The target is the anti-sigma factor antagonist from Skermania sp. ID1734.

Target sequence: MVQLTNVLDLSRSWRGRGEPEGTNLVNDDSISVAARWNERRVVVTVTGSVDLVTAPELESLLDSVISENPRDVIVDLTDVDSLASAGMSVLTGAYHKLGPERPLSVVADGPATARPLTLVGFADIIPIYQTLDAALAGRPHAQPDPAPGS

Starting minibinder sequence: SSAERLRYLLEFIVPLLENEGIDPDEFFEEVEDPEEFEEIFREREPMVPPEIIEVMAENYDEIRERYLRERRRQ

Structure prediction before any mutation:
Amino acid sequence: MVQLTNVLDLSRSWRGRGEPEGTNLVNDDSISVAARWNERRVVVTVTGSVDLVTAPELESLLDSVISENPRDVIVDLTDVDSLASAGMSVLTGAYHKLGPERPLSVVADGPATARPLTLVGFADIIPIYQTLDAALAGRPHAQPDPAPGS
Amino acid sequence: SSAERLRYLLEFIVPLLENEGIDPDEFFEEVEDPEEFEEIFREREPMVPPEIIEVMAENYDEIRERYLRERRRQ
């Protein structure tokens, strides 16, 4: 694990203070990720921007989720403002790690998420739904399990 | 649009090359054939699904032309 001293972090802590308005606080442009489970289905909710800086946090959560051996993974990008190539790479990596027997689907609508995913071909392998409700309804559990009541 | 698809595809490809330590300038100069592109990516990028590599290959001539044109403007 590690000697995570804070040496590198200390040397950079000065930048987060008193920034000019033209630069904005970069630290506030973060990602928020959360996983919610219902039986063996998991919904990973992503908020904010997914880029080279923030994508590792999404990847870490997805790796943790995948290690729990889900049957069905839905990544909800509804509240993502920007999806850069680093974020798309995390999604292809998750697809690869899940393999053919554990489906991945995505909730995405609009130009920041659904459009880049569609144009690069994700729709050919990963279902993209416009809403979480559509993903839940259009993609029943991978097994014909009765709805457990949420 | 076609131009928008090419932009997203190029923005996906270039970081993948850089992660492999491959210079994109050299790659696009040397790899002229979509089938050669597809073979390289299938071998080197196992985490990219083959279906997406096929989309890249189908557009490769235009992706390559766009990259090399933009590089010459630099």

All structures and outcomes here are computed predictions, and no affinity has been measured.

## Trial 1: E11→S and E51→F

In the starting design, which is the first parent, binder E11 on helix 1 grazes target S85, and E51 on helix 4 packs against target I125. With E11→S and E51→F, the variant is predicted to be a clear loser, binding far more weakly.

It has no reliable pose, so there are no new contacts to interpret. A phenylalanine beside an isoleucine looks reasonable, but the ring may not fit, or the shorter, uncharged serine may be the problem.

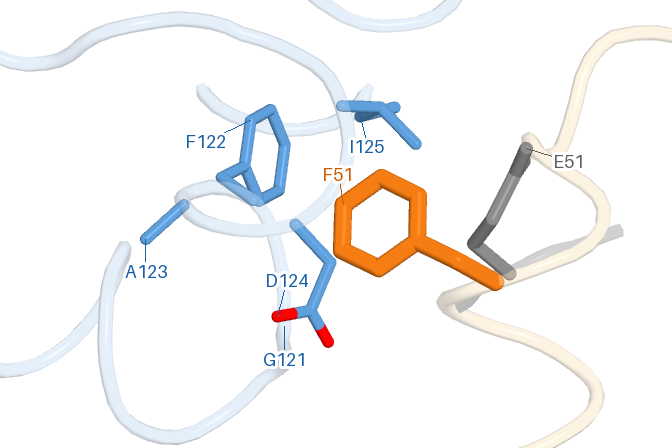
E51→F near target F122, D124 and I125, with the variant laid onto the parent's pose, the old side chain in gray, the new one in orange and target residues in blue. Here and below, any dashes link polar atoms that lie close in one sampled model; the text goes by what most predictions agree on, which may be fewer bonds.

## Trial 2: Y8→R and M47→E

Binder Y8, on helix 1, lies against target P116 and L119, while the loop residue M47 reaches target G93, H96 and K97. The Y8→R, M47→E variant is expected to bind much worse than the parent.

Again the complex cannot be placed with confidence. Both substitutions put a charge where an uncharged side chain was packing, and arginine in particular seems poorly matched to a proline and leucine surface. Any attraction between E47 and target K97 appears insufficient to rescue the pair.

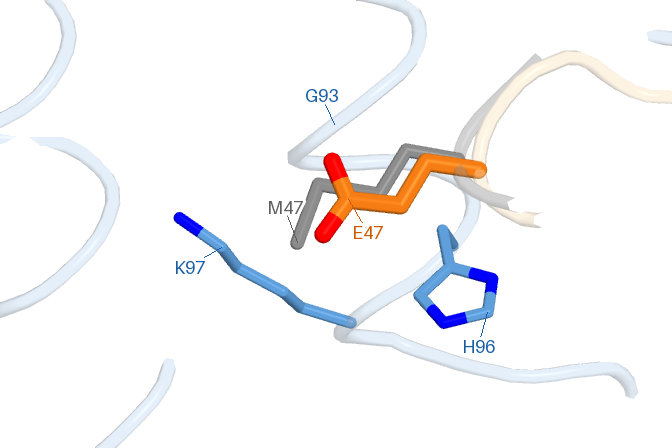
M47→E beside target G93, H96 and K97, with the variant laid onto the parent's pose.

## Trial 3: P15→V and M47→A

P15 sits in binder helix 1 and only brushes target S85, and M47 still spans target G93, H96 and K97. Set against the parent, the P15→V, M47→A variant is a stronger predicted binder, and it becomes the new parent.

The pose shifts. V15 packs on target S85, A47 keeps only the contact with H96, and binder F12 leaves target V120. Replacing proline restores a backbone NH, which may let the helix sit better, although the gain cannot be assigned to either substitution alone. Methionine's long reach appears dispensable.

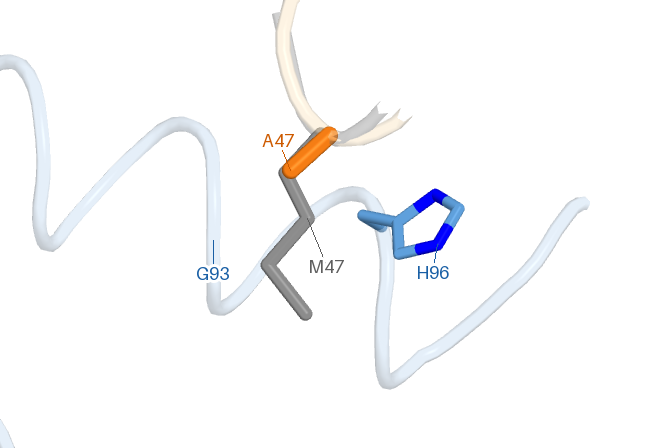
M47→A beside target G93 and H96, with the old binder laid onto the new pose.

## Trial 4: V15→L and E70→L

Binder V15 rests on target S85, whereas E70, on helix 4, makes no lasting contact with the target. The V15→L, E70→L pair is a predicted winner for binding, and both substitutions are carried forward.

In a shifted pose, L15 covers target A86 as well as S85. Leucine reaches farther than valine and is more at home in a helix, so it plausibly lies better over these small residues. L70 stays off the interface, and any contribution from it would be indirect.

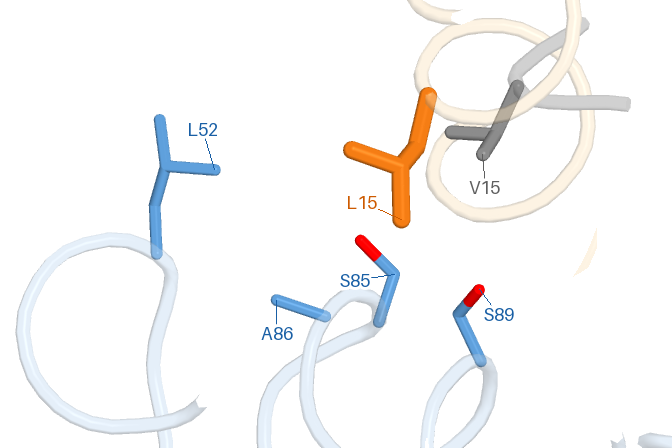
V15→L among target L52, S85, A86 and S89.

## Trial 5: L15→V and I52→L

The parent's L15 covers target S85 and A86, and its I52, on helix 4, packs against target F122 and I125. Modelled binding is worse with L15→V and I52→L, so the parent stays.

V15 gives up target A86. As the pose moves, binder L52 adds target G121 to the old contacts, and F12 gains a backbone hydrogen bond to target S85. These additions may fail to offset the shorter side chain at 15, though the changed branching at 52 could also cost something.

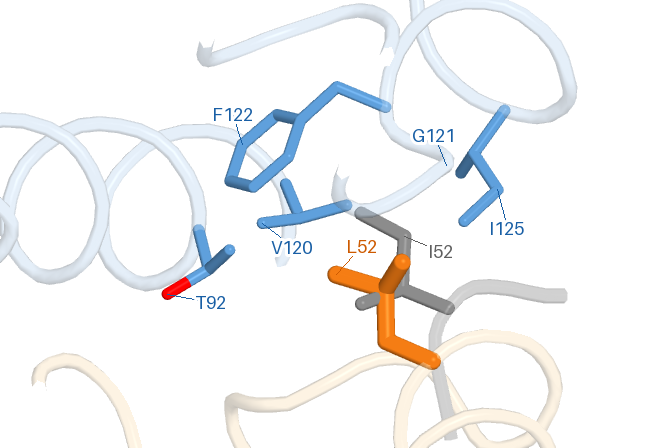
I52→L near target V120, G121, F122 and I125.

## Trial 6: E18→R and M56→Q

Binder E18, on helix 1, makes glancing contact with target R15, and M56, on helix 4, has no steady partner on the target. Compared with the parent, the E18→R, M56→Q variant is predicted to be a far weaker binder.

No dependable pose emerges. The charge reversal could repel target R15, and a polar glutamine could disturb the binder's own packing, but such slight original contacts do not explain so large a drop.

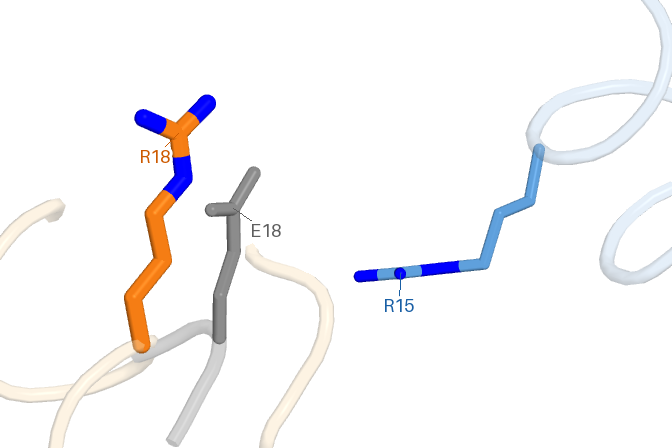
E18→R near target R15, with the variant laid onto the parent's pose.

## Trial 7: L15→A and V55→G

Binder L15 packs on target S85 and A86, while V55, on helix 4, skims target L119, V120 and G121. Together, L15→A and V55→G lose out in predicted binding.

A15 hardly reaches target S85, and G55 has no steady target contact. The pose shifts, and binder F12 again picks up a backbone hydrogen bond to S85. Both substitutions remove nonpolar surface, and glycine also tends to loosen helices, so either could underlie the loss.

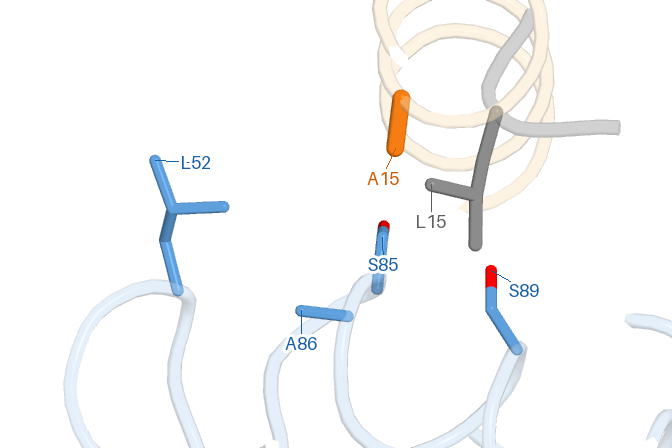
L15→A among target L52, S85, A86 and S89.

## Trial 8: E4→D and F12→Y

On binder helix 1, E4 forms a salt bridge with target R115 and packs on R115 and L119, and F12 lies against target S85, M88 and S89. The E4→D, F12→Y variant is expected to bind better, and it takes over as the parent.

D4 keeps its salt bridge and packing with R115 but lets go of L119. Y12 retains the phenylalanine's contacts, adds target V120 and hydrogen bonds to target T92. In the shifted pose, binder Y8 leaves L119, packs on S85 and hydrogen bonds to the backbone of target L83 and A84.

Tyrosine probably suits position 12 because the site offers both nonpolar surface for the ring and a polar partner for the hydroxyl. The shorter aspartate may also help the helix settle, and the two effects are not separated.

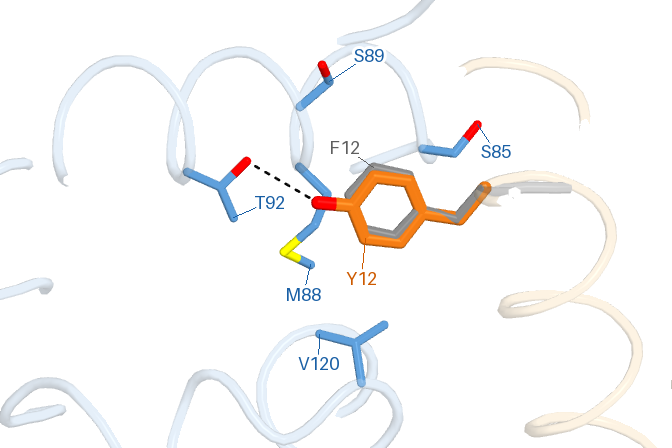
F12→Y with target S85, M88, S89, T92 and V120, the old binder laid onto the new pose.

## Trial 9: Y12→F and L15→V

Binder Y12 hydrogen bonds to target T92 and packs on S85, M88, S89 and V120, with L15 alongside on target S85 and A86. Against the parent, the Y12→F, L15→V variant is a much weaker binder in the prediction.

F12 loses T92 and V120, gaining a backbone hydrogen bond to S85, and V15 loses A86. Binder Y8 slips back to target L119, abandoning S85 and its bonds to the L83 and A84 backbone. This fits a role for the Y12 hydroxyl, but the valine may contribute just as much.

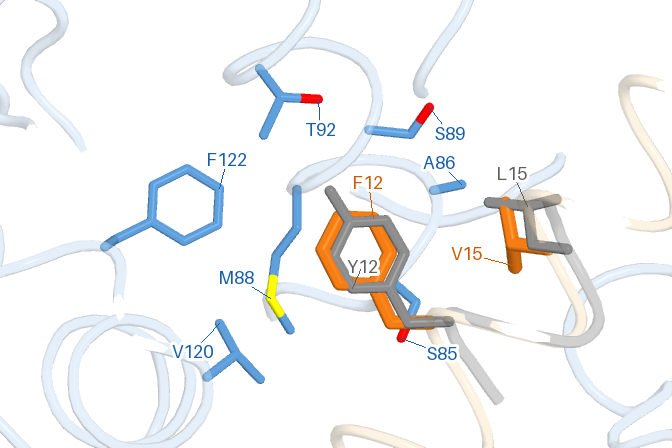
Y12→F and L15→V near target S85, A86, M88, T92 and V120.

## Trial 10: L15→V and R72→A

Binder L15 contacts target S85 and A86, and R72, near the end of helix 4, has no persistent target contact. The L15→V, R72→A pair is a predicted loser by a wide margin.

V15 reaches only S85, and A72 remains off the interface. Although Y12 is still present, binder Y8 again trades S85 and its backbone partners for target L119, while binder I52 gains target G121. The valine is the likelier cause, since it is the substitution at the interface, but an indirect effect of A72 is possible.

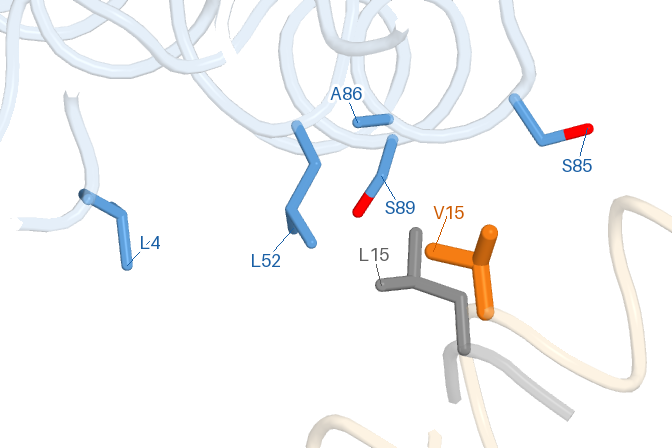
L15→V among target L4, L52, S85, A86 and S89.

## Trial 11: D4→E and M56→Q

The parent's D4 packs against target R115 and forms a salt bridge with it, while M56 makes no regular contact with the target. With D4→E and M56→Q, expected binding is far worse.

E4 keeps both interactions with R115, and Q56 just grazes target V120. The pose moves, giving binder Y12 a backbone hydrogen bond to target S85 and sending Y8 from the L83–S85 stretch back to L119. The longer acid might displace helix 1, or losing methionine might alter the binder's packing. Keeping the salt bridge is evidently not enough.

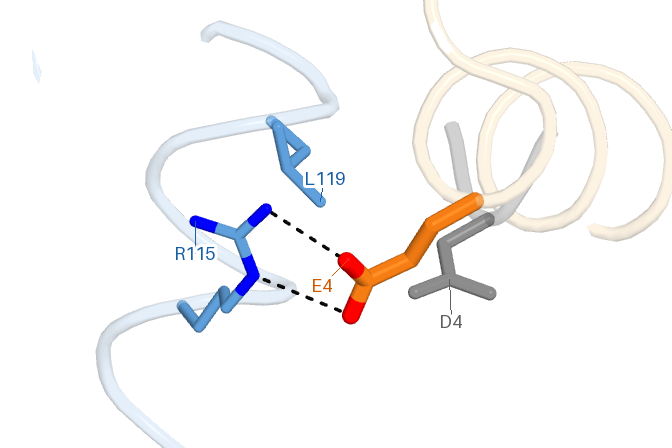
D4→E beside target R115 and L119.

## Trial 12: L15→V and E18→R

Binder L15 lies over target S85 and A86, and in this parent E18 has no steady target contact. Relative to the parent, the L15→V, E18→R variant is computed to be a far weaker binder.

V15 drops A86, and R18 finds no partner. Binder Y12 gains the backbone hydrogen bond to S85, while Y8 once more leaves target L83–S85 for L119. Valine has now replaced L15 alongside several different substitutions, each time with a loss, which suggests that leucine's reach matters.

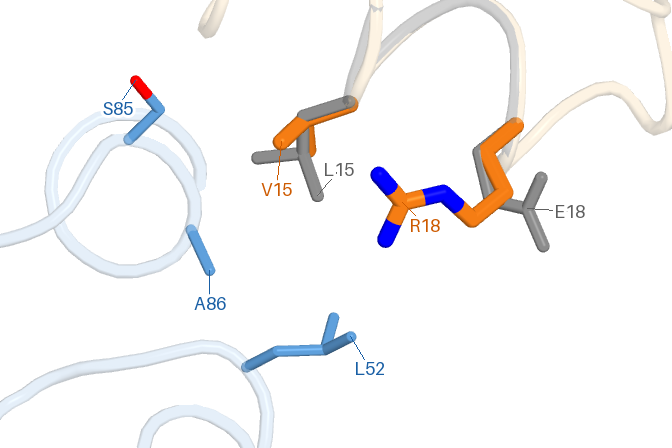
L15→V and E18→R with target L52, S85 and A86, the old binder laid onto the new pose.

## Trial 13: E18→T and D23→L

Neither binder E18 nor the loop residue D23 touches the target consistently. The E18→T, D23→L combination comes out a heavy loser in predicted binding.

The variant has no trustworthy pose, and the contacts offer no explanation. Threonine is a poorer helix former than glutamate, and loop aspartates often stabilize the local backbone, so the damage could lie within the binder.

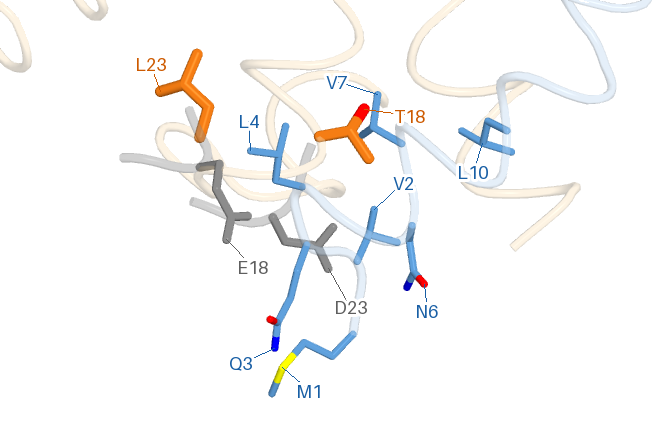
E18→T and D23→L near target M1, L4, V7 and L10, with the variant laid onto the parent's pose.

## Trial 14: R7→Y and D23→T

Binder R7, on helix 1, and D23 both lack a stable contact with the target. The R7→Y, D23→T variant is predicted to bind worse than the parent.

Y7 brushes target W14, T23 stays clear of the target, and binder E11 now packs on target S85. Binder Y8 again exchanges its hold on L83–S85 for L119. A light aromatic contact at the edge probably cannot repay that loss, though the contacts do not show why the pose moves.

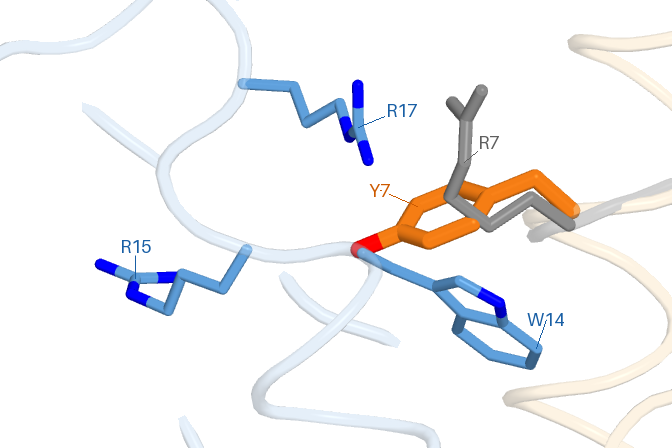
R7→Y near target W14, R15 and R17.

## Trial 15: I52→V and V55→G

On binder helix 4, I52 packs against target V120, F122 and I125, and V55 rests on V120. Next to the parent, the I52→V, V55→G variant is a far weaker modelled binder.

V52 keeps F122 and gains G121 but loses V120 and I125, and G55 makes no lasting contact. Binder Y8 also retreats from target L83–S85 to L119. Trimming both side chains likely leaves this hydrophobic patch poorly covered and lets the whole binder shift.

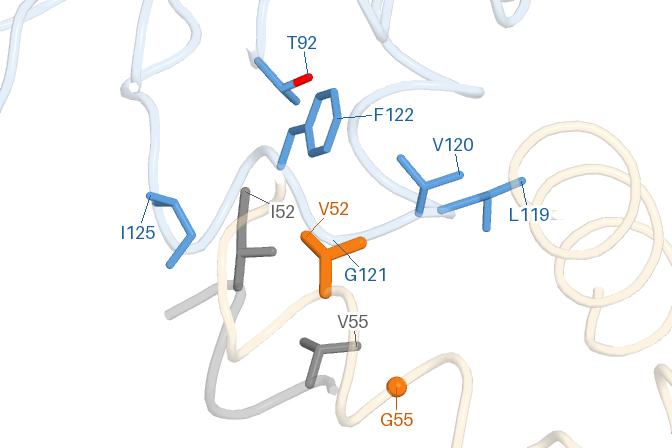
I52→V and V55→G near target V120, G121, F122 and I125.

## Trial 16: S1→E and L15→T

S1, at the binder's N-terminus, lightly touches target R115, and L15 packs on target S85 and A86. The S1→E, L15→T pair is another large predicted loss.

E1 only skims R115 and L119. T15 packs on S85 and hydrogen bonds to it, but misses A86. Binder E11 gains a backbone hydrogen bond to S85, while Y8 leaves L83–S85 for L119. Threonine is short and β-branched like valine, so it may share valine's shortcomings despite the new bond.

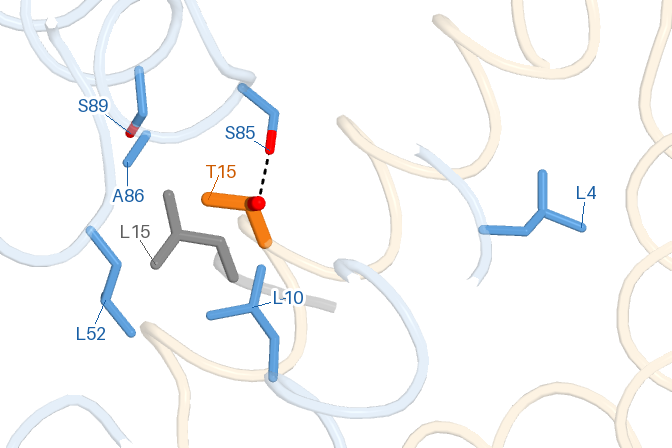
L15→T near target L52, S85, A86 and S89.

## The best design

The trial 8 variant is the best overall. It carries E4→D, F12→Y, P15→L, M47→A and E70→L, has a confidently modelled interface, and is predicted to bind far better than the starting design.

Final sequence: SSADRLRYLLEYIVLLLENEGIDPDEFFEEVEDPEEFEEIFREREPAVPPEIIEVMAENYDEIRERYLRLRRRQ

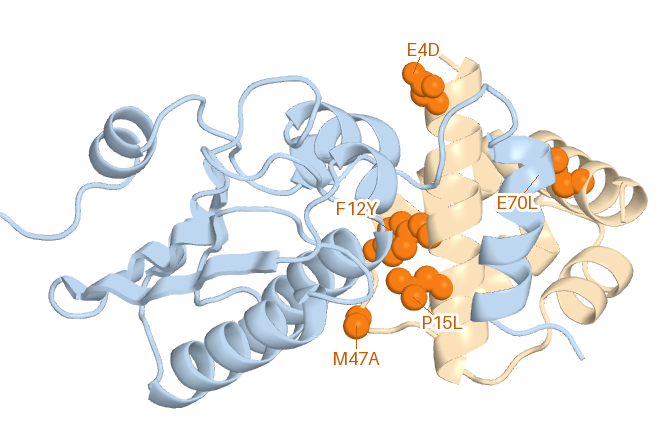
The final complex, with the target in pale blue, the binder in pale orange and the side chains that differ from the start as orange spheres.

## What the target wants

Because substitutions came in pairs, preferences at single positions are inferences. On binder helix 1, the predictions favor tyrosine at 8, hydrogen bonding to the backbone of target L83 and A84 and packing on A84, S85, M88, P116 and V120. Every later variant with a usable pose loses those bonds and fares worse. They also favor tyrosine at 12 to reach target T92, leucine at 15 to cover S85 and A86, and an acid at 4, aspartate in the best design, to pair with R115. Binder R5, L9 and V14 add packing on target L119, V120 and V7, respectively.

In the binder's loop, P46 makes a backbone hydrogen bond to target H96, alanine suffices at 47, and P49 packs on target T92, Y95, F122 and I125. On helix 4, the predictions favor keeping the nonpolar I52 and V55 against the patch formed by target V120, F122 and I125, with binder E51 resting on I125.

They argue against shorter or β-branched replacements for L15, smaller side chains at 52 and 55, and new charges at 8 and 47. Substitutions at 18, 23 and 56 appear only in weaker predicted binders, so even positions with little target contact call for care.